The starting design is an 82-residue helical minibinder that lays its first helix against an ISAzo13 family transposase from Acaryochloridaceae, with some help from its second and fourth helices.

Target sequence, possibly a single domain of the protein: MISTEQVELIKGKYEALKAEFDERSRRLWSAVEANSFGYGGVVAVAEATGLAESTIRLGQQELKAQVGSARTIQERRIRRQGGGRKS

Starting binder: MSEAEMKLEQFFIQHGLFFKRLERAIDREDKEEMRKILKILESIDFDELERLAASDPELAKEYSEPIREMRELYEEAIKAAQ

In silico complex, binder last:
């Protein structure tokens, strides 16, 4: 059902971000990946990342309950430090 | 929470750290890293994200500038990685 290529894509993304995560951001990230994957997403993300399916499902519950707290919003800001880029 | 806000929230959870890495890659002139991140981000529909943000004044206040910053970083990296 779930292809090796799809799992490898998720794994590549996870590995690229692994050093950036804390426990909460990793859990939420995995949940969003699973939701975006669709059918079988929790299994696919678990296979790709090594996270327990229960951890991913906890993240899915947190998404539904949490929804855009100030802390999460703070993490979203992508701002350049010190200028230097042309307009 | 609206469906638009949910989609924007999930987008930032899913992609925000990649844009932070992209900014660092641009600052360091690391073309290989830029290319790797750009491939991961290539499916993003920035026009759709802008449209979702514009659907509600409160969402526009919160999301429009960050989305514009992300689009600008993406486009800058495309040029810099050439």

Along helix 1, binder Ile13 rests against target Leu28 and Val32, and Gln14 hydrogen-bonds to target Trp29, Glu33 and Ser36. Binder Leu17 and Phe18 cover the area around target Leu17, while Glu9, Glu23 and Arg24 form salt bridges. All structures and changes in binding described here are computational predictions, and none has been measured. Each step makes one or more replacements in the baseline, the best binder so far.

Problem: In step 1, what does Glu23→Asp do in helix 1?

Solution: The variant ties with the baseline in silico and is not kept. Glu23 forms a salt bridge with target Arg85. The shorter aspartate retains that pairing and also engages target Arg80, while binder Asp27 gains a salt bridge to the same Arg80. Either acid seems to suit this basic stretch, and the extra contacts bring no clear advantage.

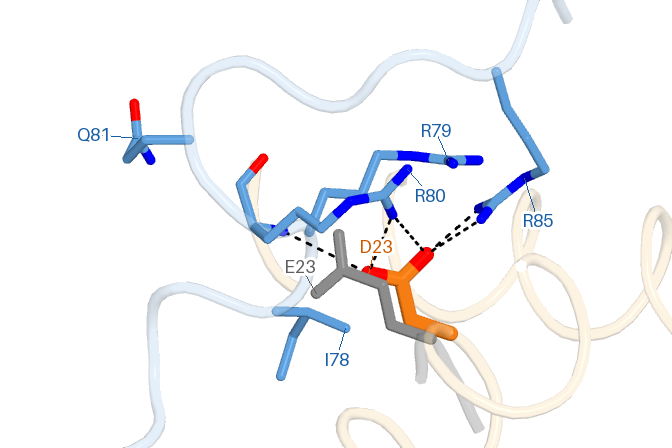
Glu23→Asp near target Arg80 and Arg85, with the old side chain gray, the new one orange and target residues blue. These views use one predicted model apiece and draw its polar contacts as dashes; only those that persist from model to model count as bonds in the text.

Problem: How does Phe12→Met, also in helix 1, fare in step 2?

Solution: It outperforms the starting design in silico and becomes the baseline. Phe12 lies against target Arg76, whereas methionine only grazes Arg76 and Ile78. Elsewhere, binder Glu9 gains a hydrogen bond to target Gln66, and Gln10 reaches target Asn35 and Leu63. Trading a rigid ring for a flexible chain may let these neighbors settle more favorably.

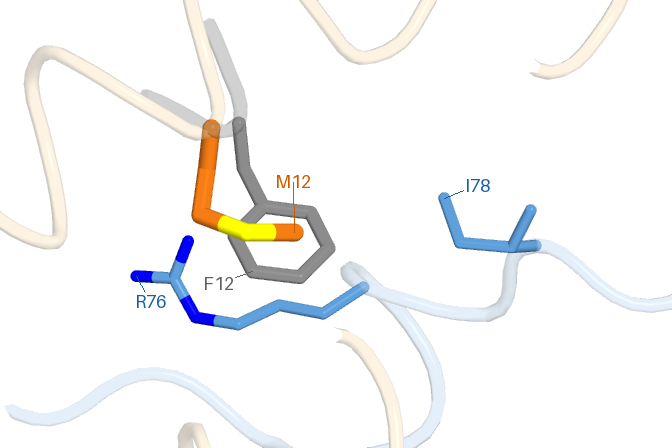
Phe12→Met beside target Arg76 and Ile78.

Problem: Step 3 tries Gln10→Met in helix 1. What follows?

Solution: The computed result is level with the baseline, which stays. Gln10 touches target Val32 and Leu63 and hydrogen-bonds to Asn35. Methionine touches the same residues without the hydrogen bond, so its added nonpolar surface may roughly offset the loss.

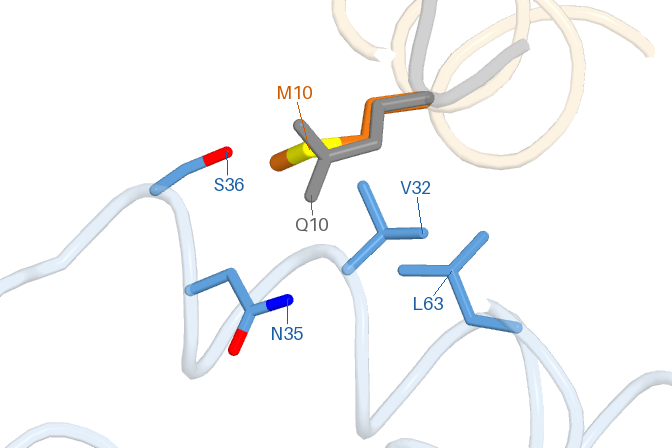
Gln10→Met among target Val32, Asn35 and Leu63.

Problem: What is the effect of Gln14→Asp, in the middle of helix 1, in step 4?

Solution: In silico it makes little difference, and glutamine is retained. Aspartate preserves the backbone hydrogen bond to target Trp29 and the contact with Val32. The bond to target Glu33 gives way to an awkward meeting of negative charges, perhaps compensated by a new hydrogen bond to Trp29.

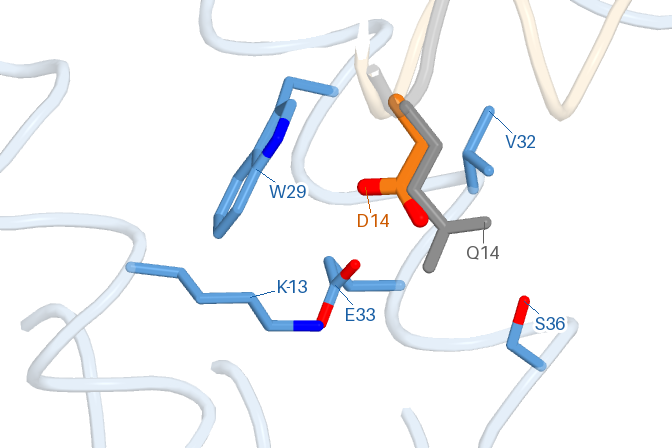
Gln14→Asp with target Trp29, Val32 and Glu33.

Problem: Step 5 combines Leu17→Ile + Glu23→Asp + Pro66→Glu, across helices 1 and 4. How does it compare?

Solution: The combination underperforms by a wide margin in silico and is dropped. In the baseline, binder Leu17 nestles against target Leu17, Glu20 and Phe21, Glu23 meets target Arg80, and Pro66 meets target Arg76. The variant cannot be placed reliably on the target. Asp23 was tolerated alone in the starting design, which casts suspicion on the other replacements without separating them.

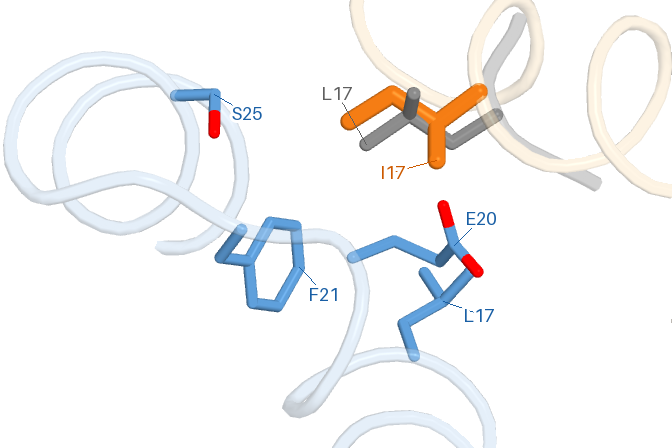
The Leu17→Ile site with target Leu17, Glu20 and Phe21.

Problem: What comes of Glu9→Gln + Ile40→Thr, in helices 1 and 2, in step 6?

Solution: This pair underperforms in silico, leaving the baseline in place. Glu9 hydrogen-bonds to target Gln66, touches Val67 and forms a salt bridge with Arg76, but neutral glutamine makes only glancing contacts. Thr40 still meets target Lys13, as isoleucine does. The binder moves, and its Gln10 and Arg21 lose interactions too. Removing the charge without gaining packing could explain the decline, though Thr40 may contribute.

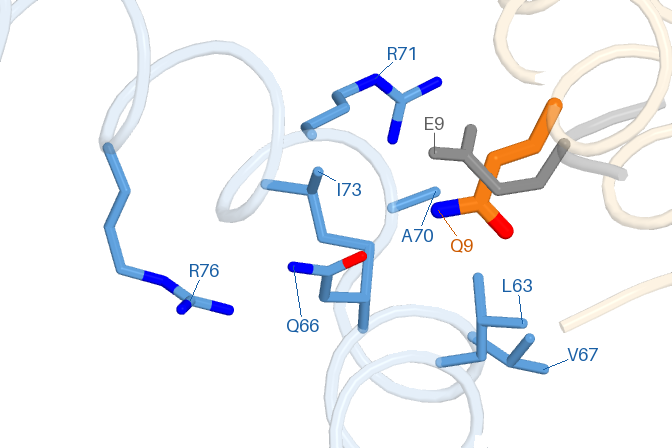
Glu9→Gln near target Gln66, Val67, Ala70 and Arg76.

Problem: How does helix 1 respond to Glu23→Ile in step 7?

Solution: The design underperforms the baseline in silico and is set aside. Glu23 lies against target Arg80, while isoleucine contacts target Ile78 instead. Given the earlier tie with aspartate, an acid probably suits these arginine-rich surroundings better than a branched hydrocarbon does.

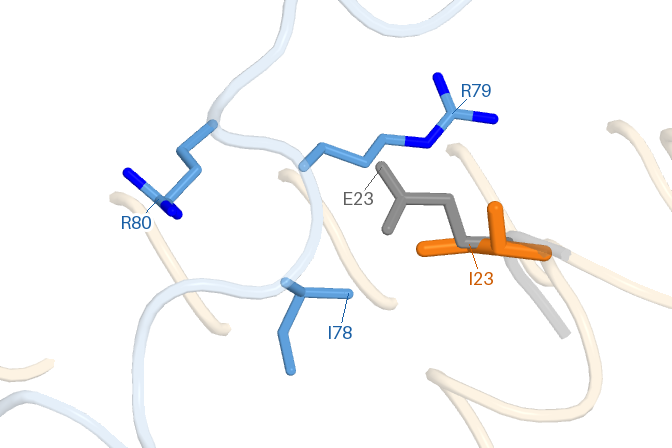
Glu23→Ile beside target Ile78, Arg79 and Arg80.

Problem: In step 8, what happens with Gln10→Leu in helix 1?

Solution: Leucine underperforms glutamine in silico, so it is not adopted. It keeps the contact with target Leu63 but loses Val32 and the hydrogen bond to Asn35. New contacts elsewhere, including a salt bridge from binder Glu5 to target Arg71, do not rescue it. Since methionine held level, this position may favor a long, unbranched chain that can span the site.

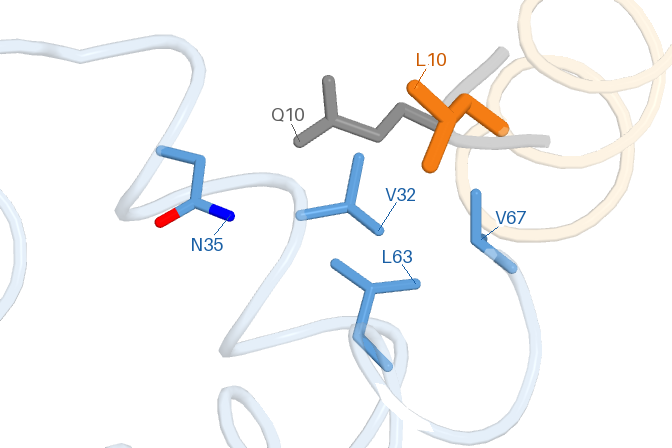
Gln10→Leu with target Val32, Asn35 and Leu63.

Problem: Step 9 brings Gln10→Ala + Gln14→His + Glu69→Lys to helices 1 and 4. What is the result?

Solution: It underperforms severely in silico and is discarded. The baseline's glutamines hydrogen-bond to target Asn35, Trp29 and Glu33, while its Glu69 lies along target Ile78 and Arg79 and bonds to the Ile78 backbone. No trustworthy arrangement emerges for the variant. Disturbing these polar contacts together may be too much, but no single replacement can be blamed.

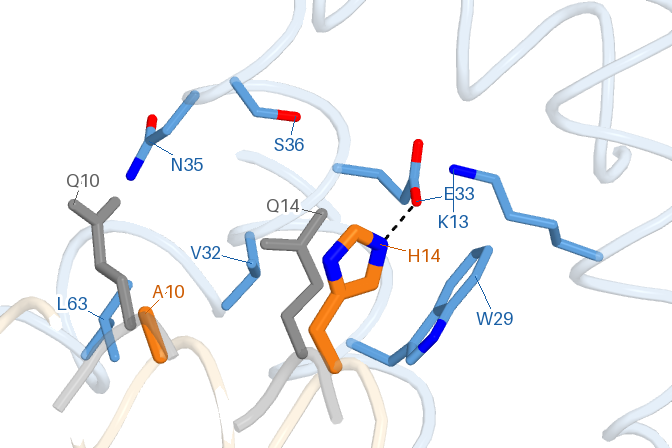
The Gln10→Ala and Gln14→His sites with target Trp29, Val32, Glu33 and Asn35.

Problem: Where does Glu9→Phe + Glu69→Gln, in helices 1 and 4, land in step 10?

Solution: In silico it underperforms, and the baseline stands. Phenylalanine exchanges the polar links to target Gln66 and Arg76 for packing against Leu63, Gln66, Ala70 and Ile73. Gln69 loses the bond to the target Ile78 backbone and only brushes Arg77 and Gly83. The binder repositions, with its Gln10 leaving target Leu63. The ring's new packing evidently does not make up for the pair's combined losses.

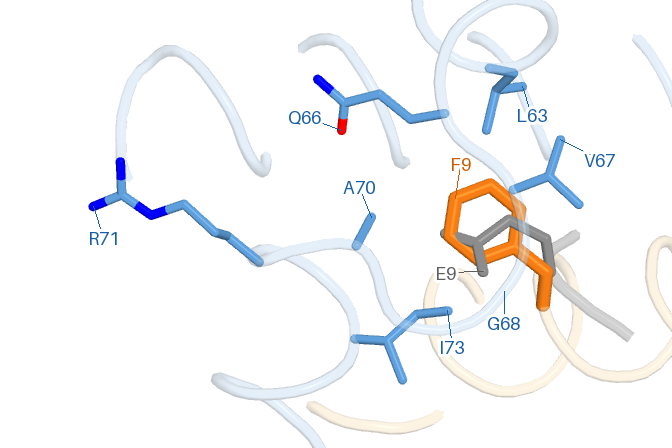
Glu9→Phe among target Leu63, Gln66, Ala70 and Ile73.

Problem: Step 11 alters the opening loop and helix 1 with Met1→Tyr + Glu5→Leu. How does that go?

Solution: The variant heavily underperforms in silico and goes no further. Both original residues rest against target Val67. Tyr1 finds no lasting partner, and Leu5 merely skims target Val67 and Ile73. Binder Gln10 also loses its bond to target Asn35, and Arg21 its salt bridge to target Glu20, suggesting that the disturbance spreads along the helix.

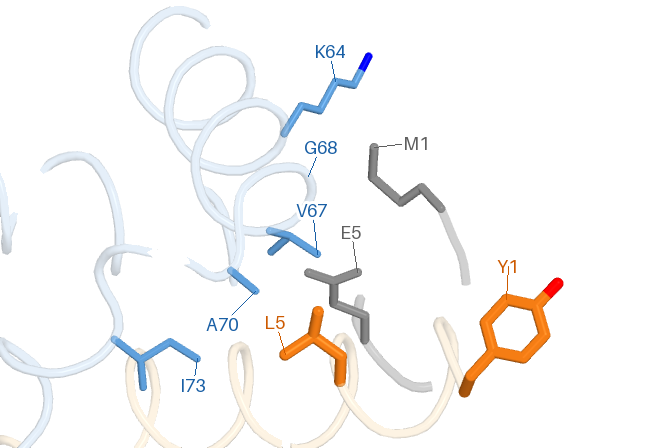
Met1→Tyr and Glu5→Leu near target Val67 and Ile73.

Problem: What does Arg21→Val + Glu69→Lys, in helices 1 and 4, produce in step 12?

Solution: The pair outperforms the baseline in silico, and both replacements carry forward. Arg21 bonds to the backbone of target Ala16 and forms a salt bridge with Glu20, whereas valine simply leans on Glu20. Lys69 gives up the contacts with target Ile78 and Arg79. The binder adopts a different position, shedding contacts from its Gln10 and Met70 as well. These losses do not explain the gain, and neither replacement can take sole credit.

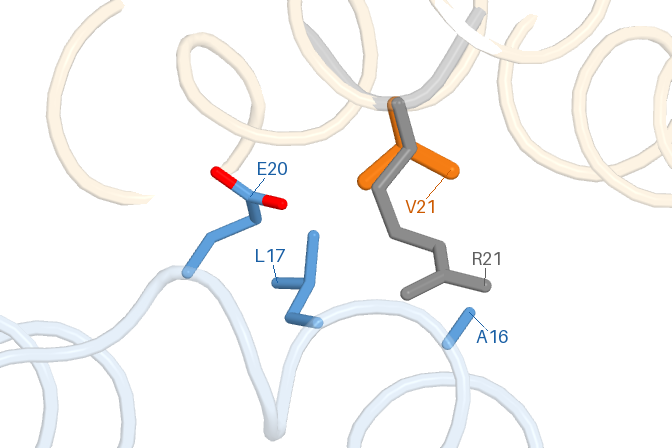
Arg21→Val by target Ala16, Leu17 and Glu20, with the old binder overlaid on the new pose.

Problem: In step 13, how does Phe18→Tyr + Val21→Arg + Lys69→Phe perform in helices 1 and 4?

Solution: It underperforms greatly in silico and is rejected. Tyr18 keeps phenylalanine's contacts with target Lys13 and Leu17 and adds a hydrogen bond to the Lys13 backbone. Arg21 regains its bond to target Ala16, and position 69 stays clear of the target. However, the binder shifts and its Gln14 loses target Ser36. The added hydrogen bonds may come at the expense of overall fit, though the contacts hardly account for so large a fall.

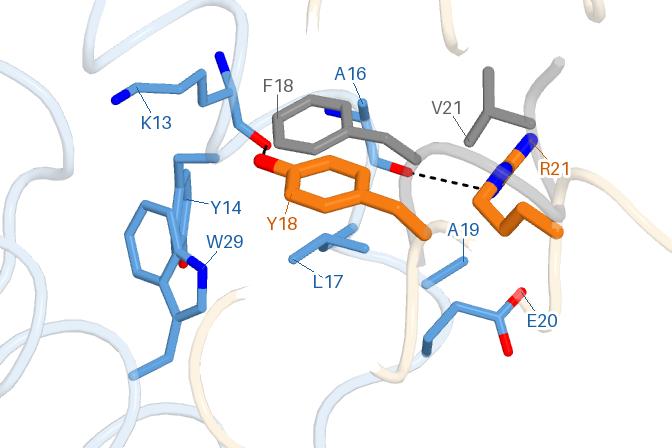
Phe18→Tyr and Val21→Arg with target Lys13, Ala16, Leu17 and Glu20.

Problem: Step 14 applies Glu9→Ala + Phe18→Asn + Ile40→Val to helices 1 and 2. What is the outcome?

Solution: This design underperforms sharply in silico, so the baseline holds. Alanine cannot make glutamate's links to target Gln66 and Arg76. Asn18 retains target Leu17 but loses Lys13, which Val40 still touches. The binder is displaced, and its Gln14 again loses target Ser36. Every new side chain is smaller, so a thinner interface is a plausible shared cause.

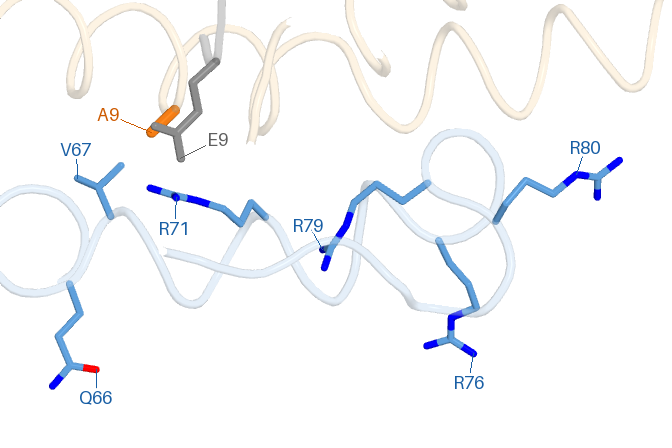
Glu9→Ala near target Gln66, Val67, Arg71 and Arg76.

Problem: What does step 15 yield with Ile13→Val + Gln14→Tyr + Glu62→Gln in helices 1 and 4?

Solution: It roughly matches the baseline in silico and is not carried forward. Val13 keeps target Leu28 but no longer reaches Val32, and Gln62 loses a salt bridge to target Arg80. Tyr14 gives up the bonds to target Trp29 and Ser36, yet lies across Trp29, Val32 and Glu33 and hydrogen-bonds to Lys13 and Glu33. In the adjusted pose, gains and losses appear to balance.

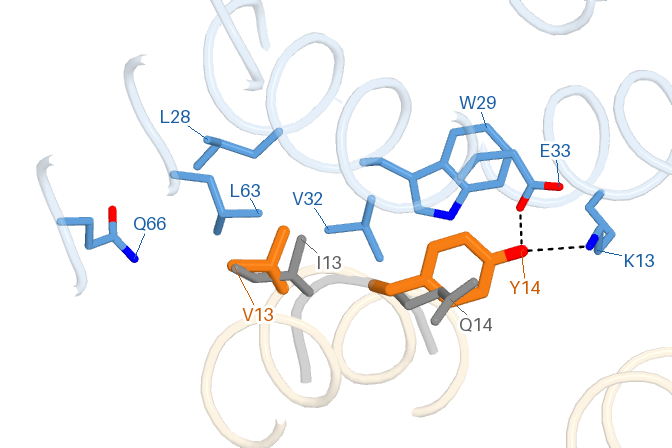
Ile13→Val and Gln14→Tyr with target Lys13, Leu28, Trp29, Val32 and Glu33.

Problem: How does Leu17→His, in helix 1, turn out in step 16?

Solution: Histidine underperforms leucine in silico and is not kept. Leucine contacts target Glu20 and Phe21, while histidine retains only Glu20. A flat, polar ring is probably a poorer partner for the nonpolar face of Phe21.

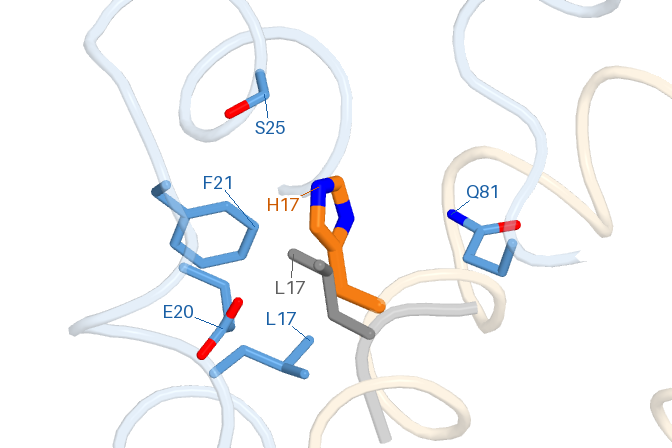
Leu17→His beside target Leu17, Glu20 and Phe21.

Problem: Step 17 introduces Glu9→Tyr + Leu73→Ile + Lys79→Arg in helices 1 and 4. How does it rank?

Solution: The set outperforms the baseline in silico and takes its place. Tyrosine trades glutamate's hydrogen bond to target Gln66 and salt bridge to Arg76 for packing against Leu63 and Gln66, as the binder resettles. Binder positions 73 and 79 have no persistent target partner before or after. Tyr9 is the visible change at the interface, but the others could act through the fold. Phenylalanine here belonged to a losing pair, so a ring alone is no guarantee.

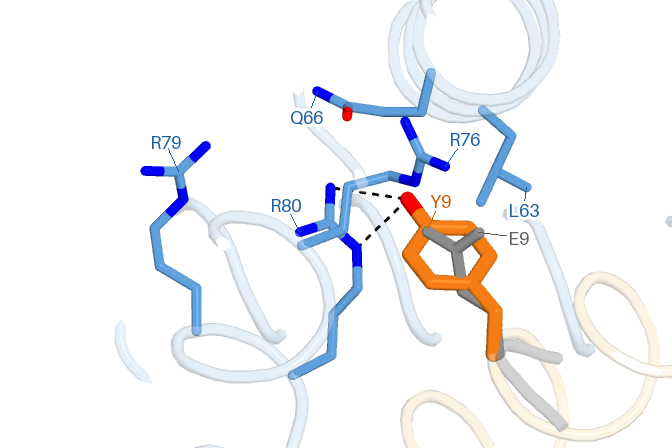
Glu9→Tyr with target Leu63, Gln66 and Arg76.

Problem: What results from Gln14→His + Lys36→Glu + Leu59→Met, in helices 1, 2 and 4, in step 18?

Solution: In silico the variant underperforms, and the baseline is unchanged. His14 keeps the bonds to target Trp29 and Glu33 but loses Ser36. Binder Glu36 just grazes target Ala16, and Met59 stays off the interface. The pose changes, giving binder Lys20 a salt bridge to target Glu20. The lost bond is an uncertain explanation, since the Tyr14 design lacked it and held level.

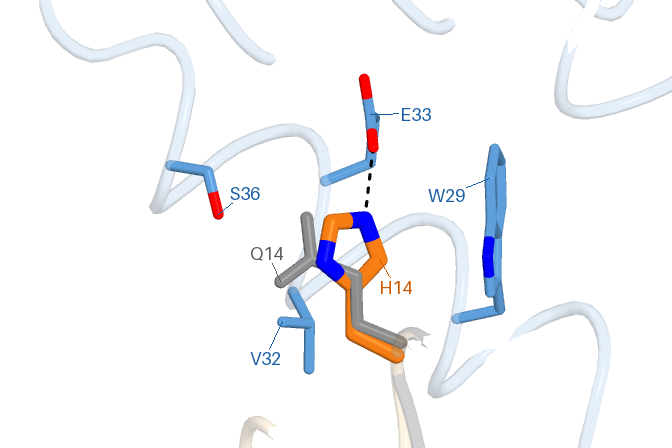
Gln14→His among target Trp29, Val32, Glu33 and Ser36.

The best design overall comes from step 17 and carries Glu9→Tyr + Phe12→Met + Arg21→Val + Glu69→Lys + Leu73→Ile + Lys79→Arg. It far outperforms the starting design in silico, with a confidently predicted interface.

Final binder: MSEAEMKLYQFMIQHGLFFKVLERAIDREDKEEMRKILKILESIDFDELERLAASDPELAKEYSEPIRKMREIYEEAIRAAQ

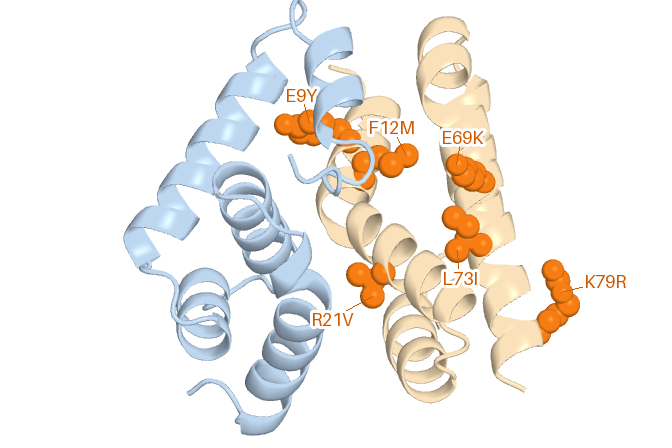
The final complex, with the target pale blue, the binder pale orange and side chains that differ from the start as orange spheres.

For this target, the predictions favor a helix with a nonpolar center and a few well-placed polar groups. Binder Ile13 covers target Leu28 and Val32, and binder Leu17 fits target Leu17, Glu20 and Phe21. Binder Phe18 lies against target Lys13 and Leu17, with Ile40 also meeting Lys13. Position 14 suits glutamine, which hydrogen-bonds to target Trp29, Glu33 and Ser36, although aspartate and tyrosine appear in designs that hold level. At one end, binder Met1 meets target Val67, and Tyr9 meets target Leu63 and Gln66. At the other, compact Val21 rests against target Glu20 while binder Arg24 supplies the opposite charge.

The predictions argue against histidine at binder position 17, leucine at 10 and isoleucine at 23. More tentatively, because the evidence comes from combinations, they discourage replacing Phe18, putting histidine at 14, or changing Met1 and Glu5 together. They favor a well-seated helix over added hydrogen bonds or salt bridges, which repeatedly appear without any computed benefit.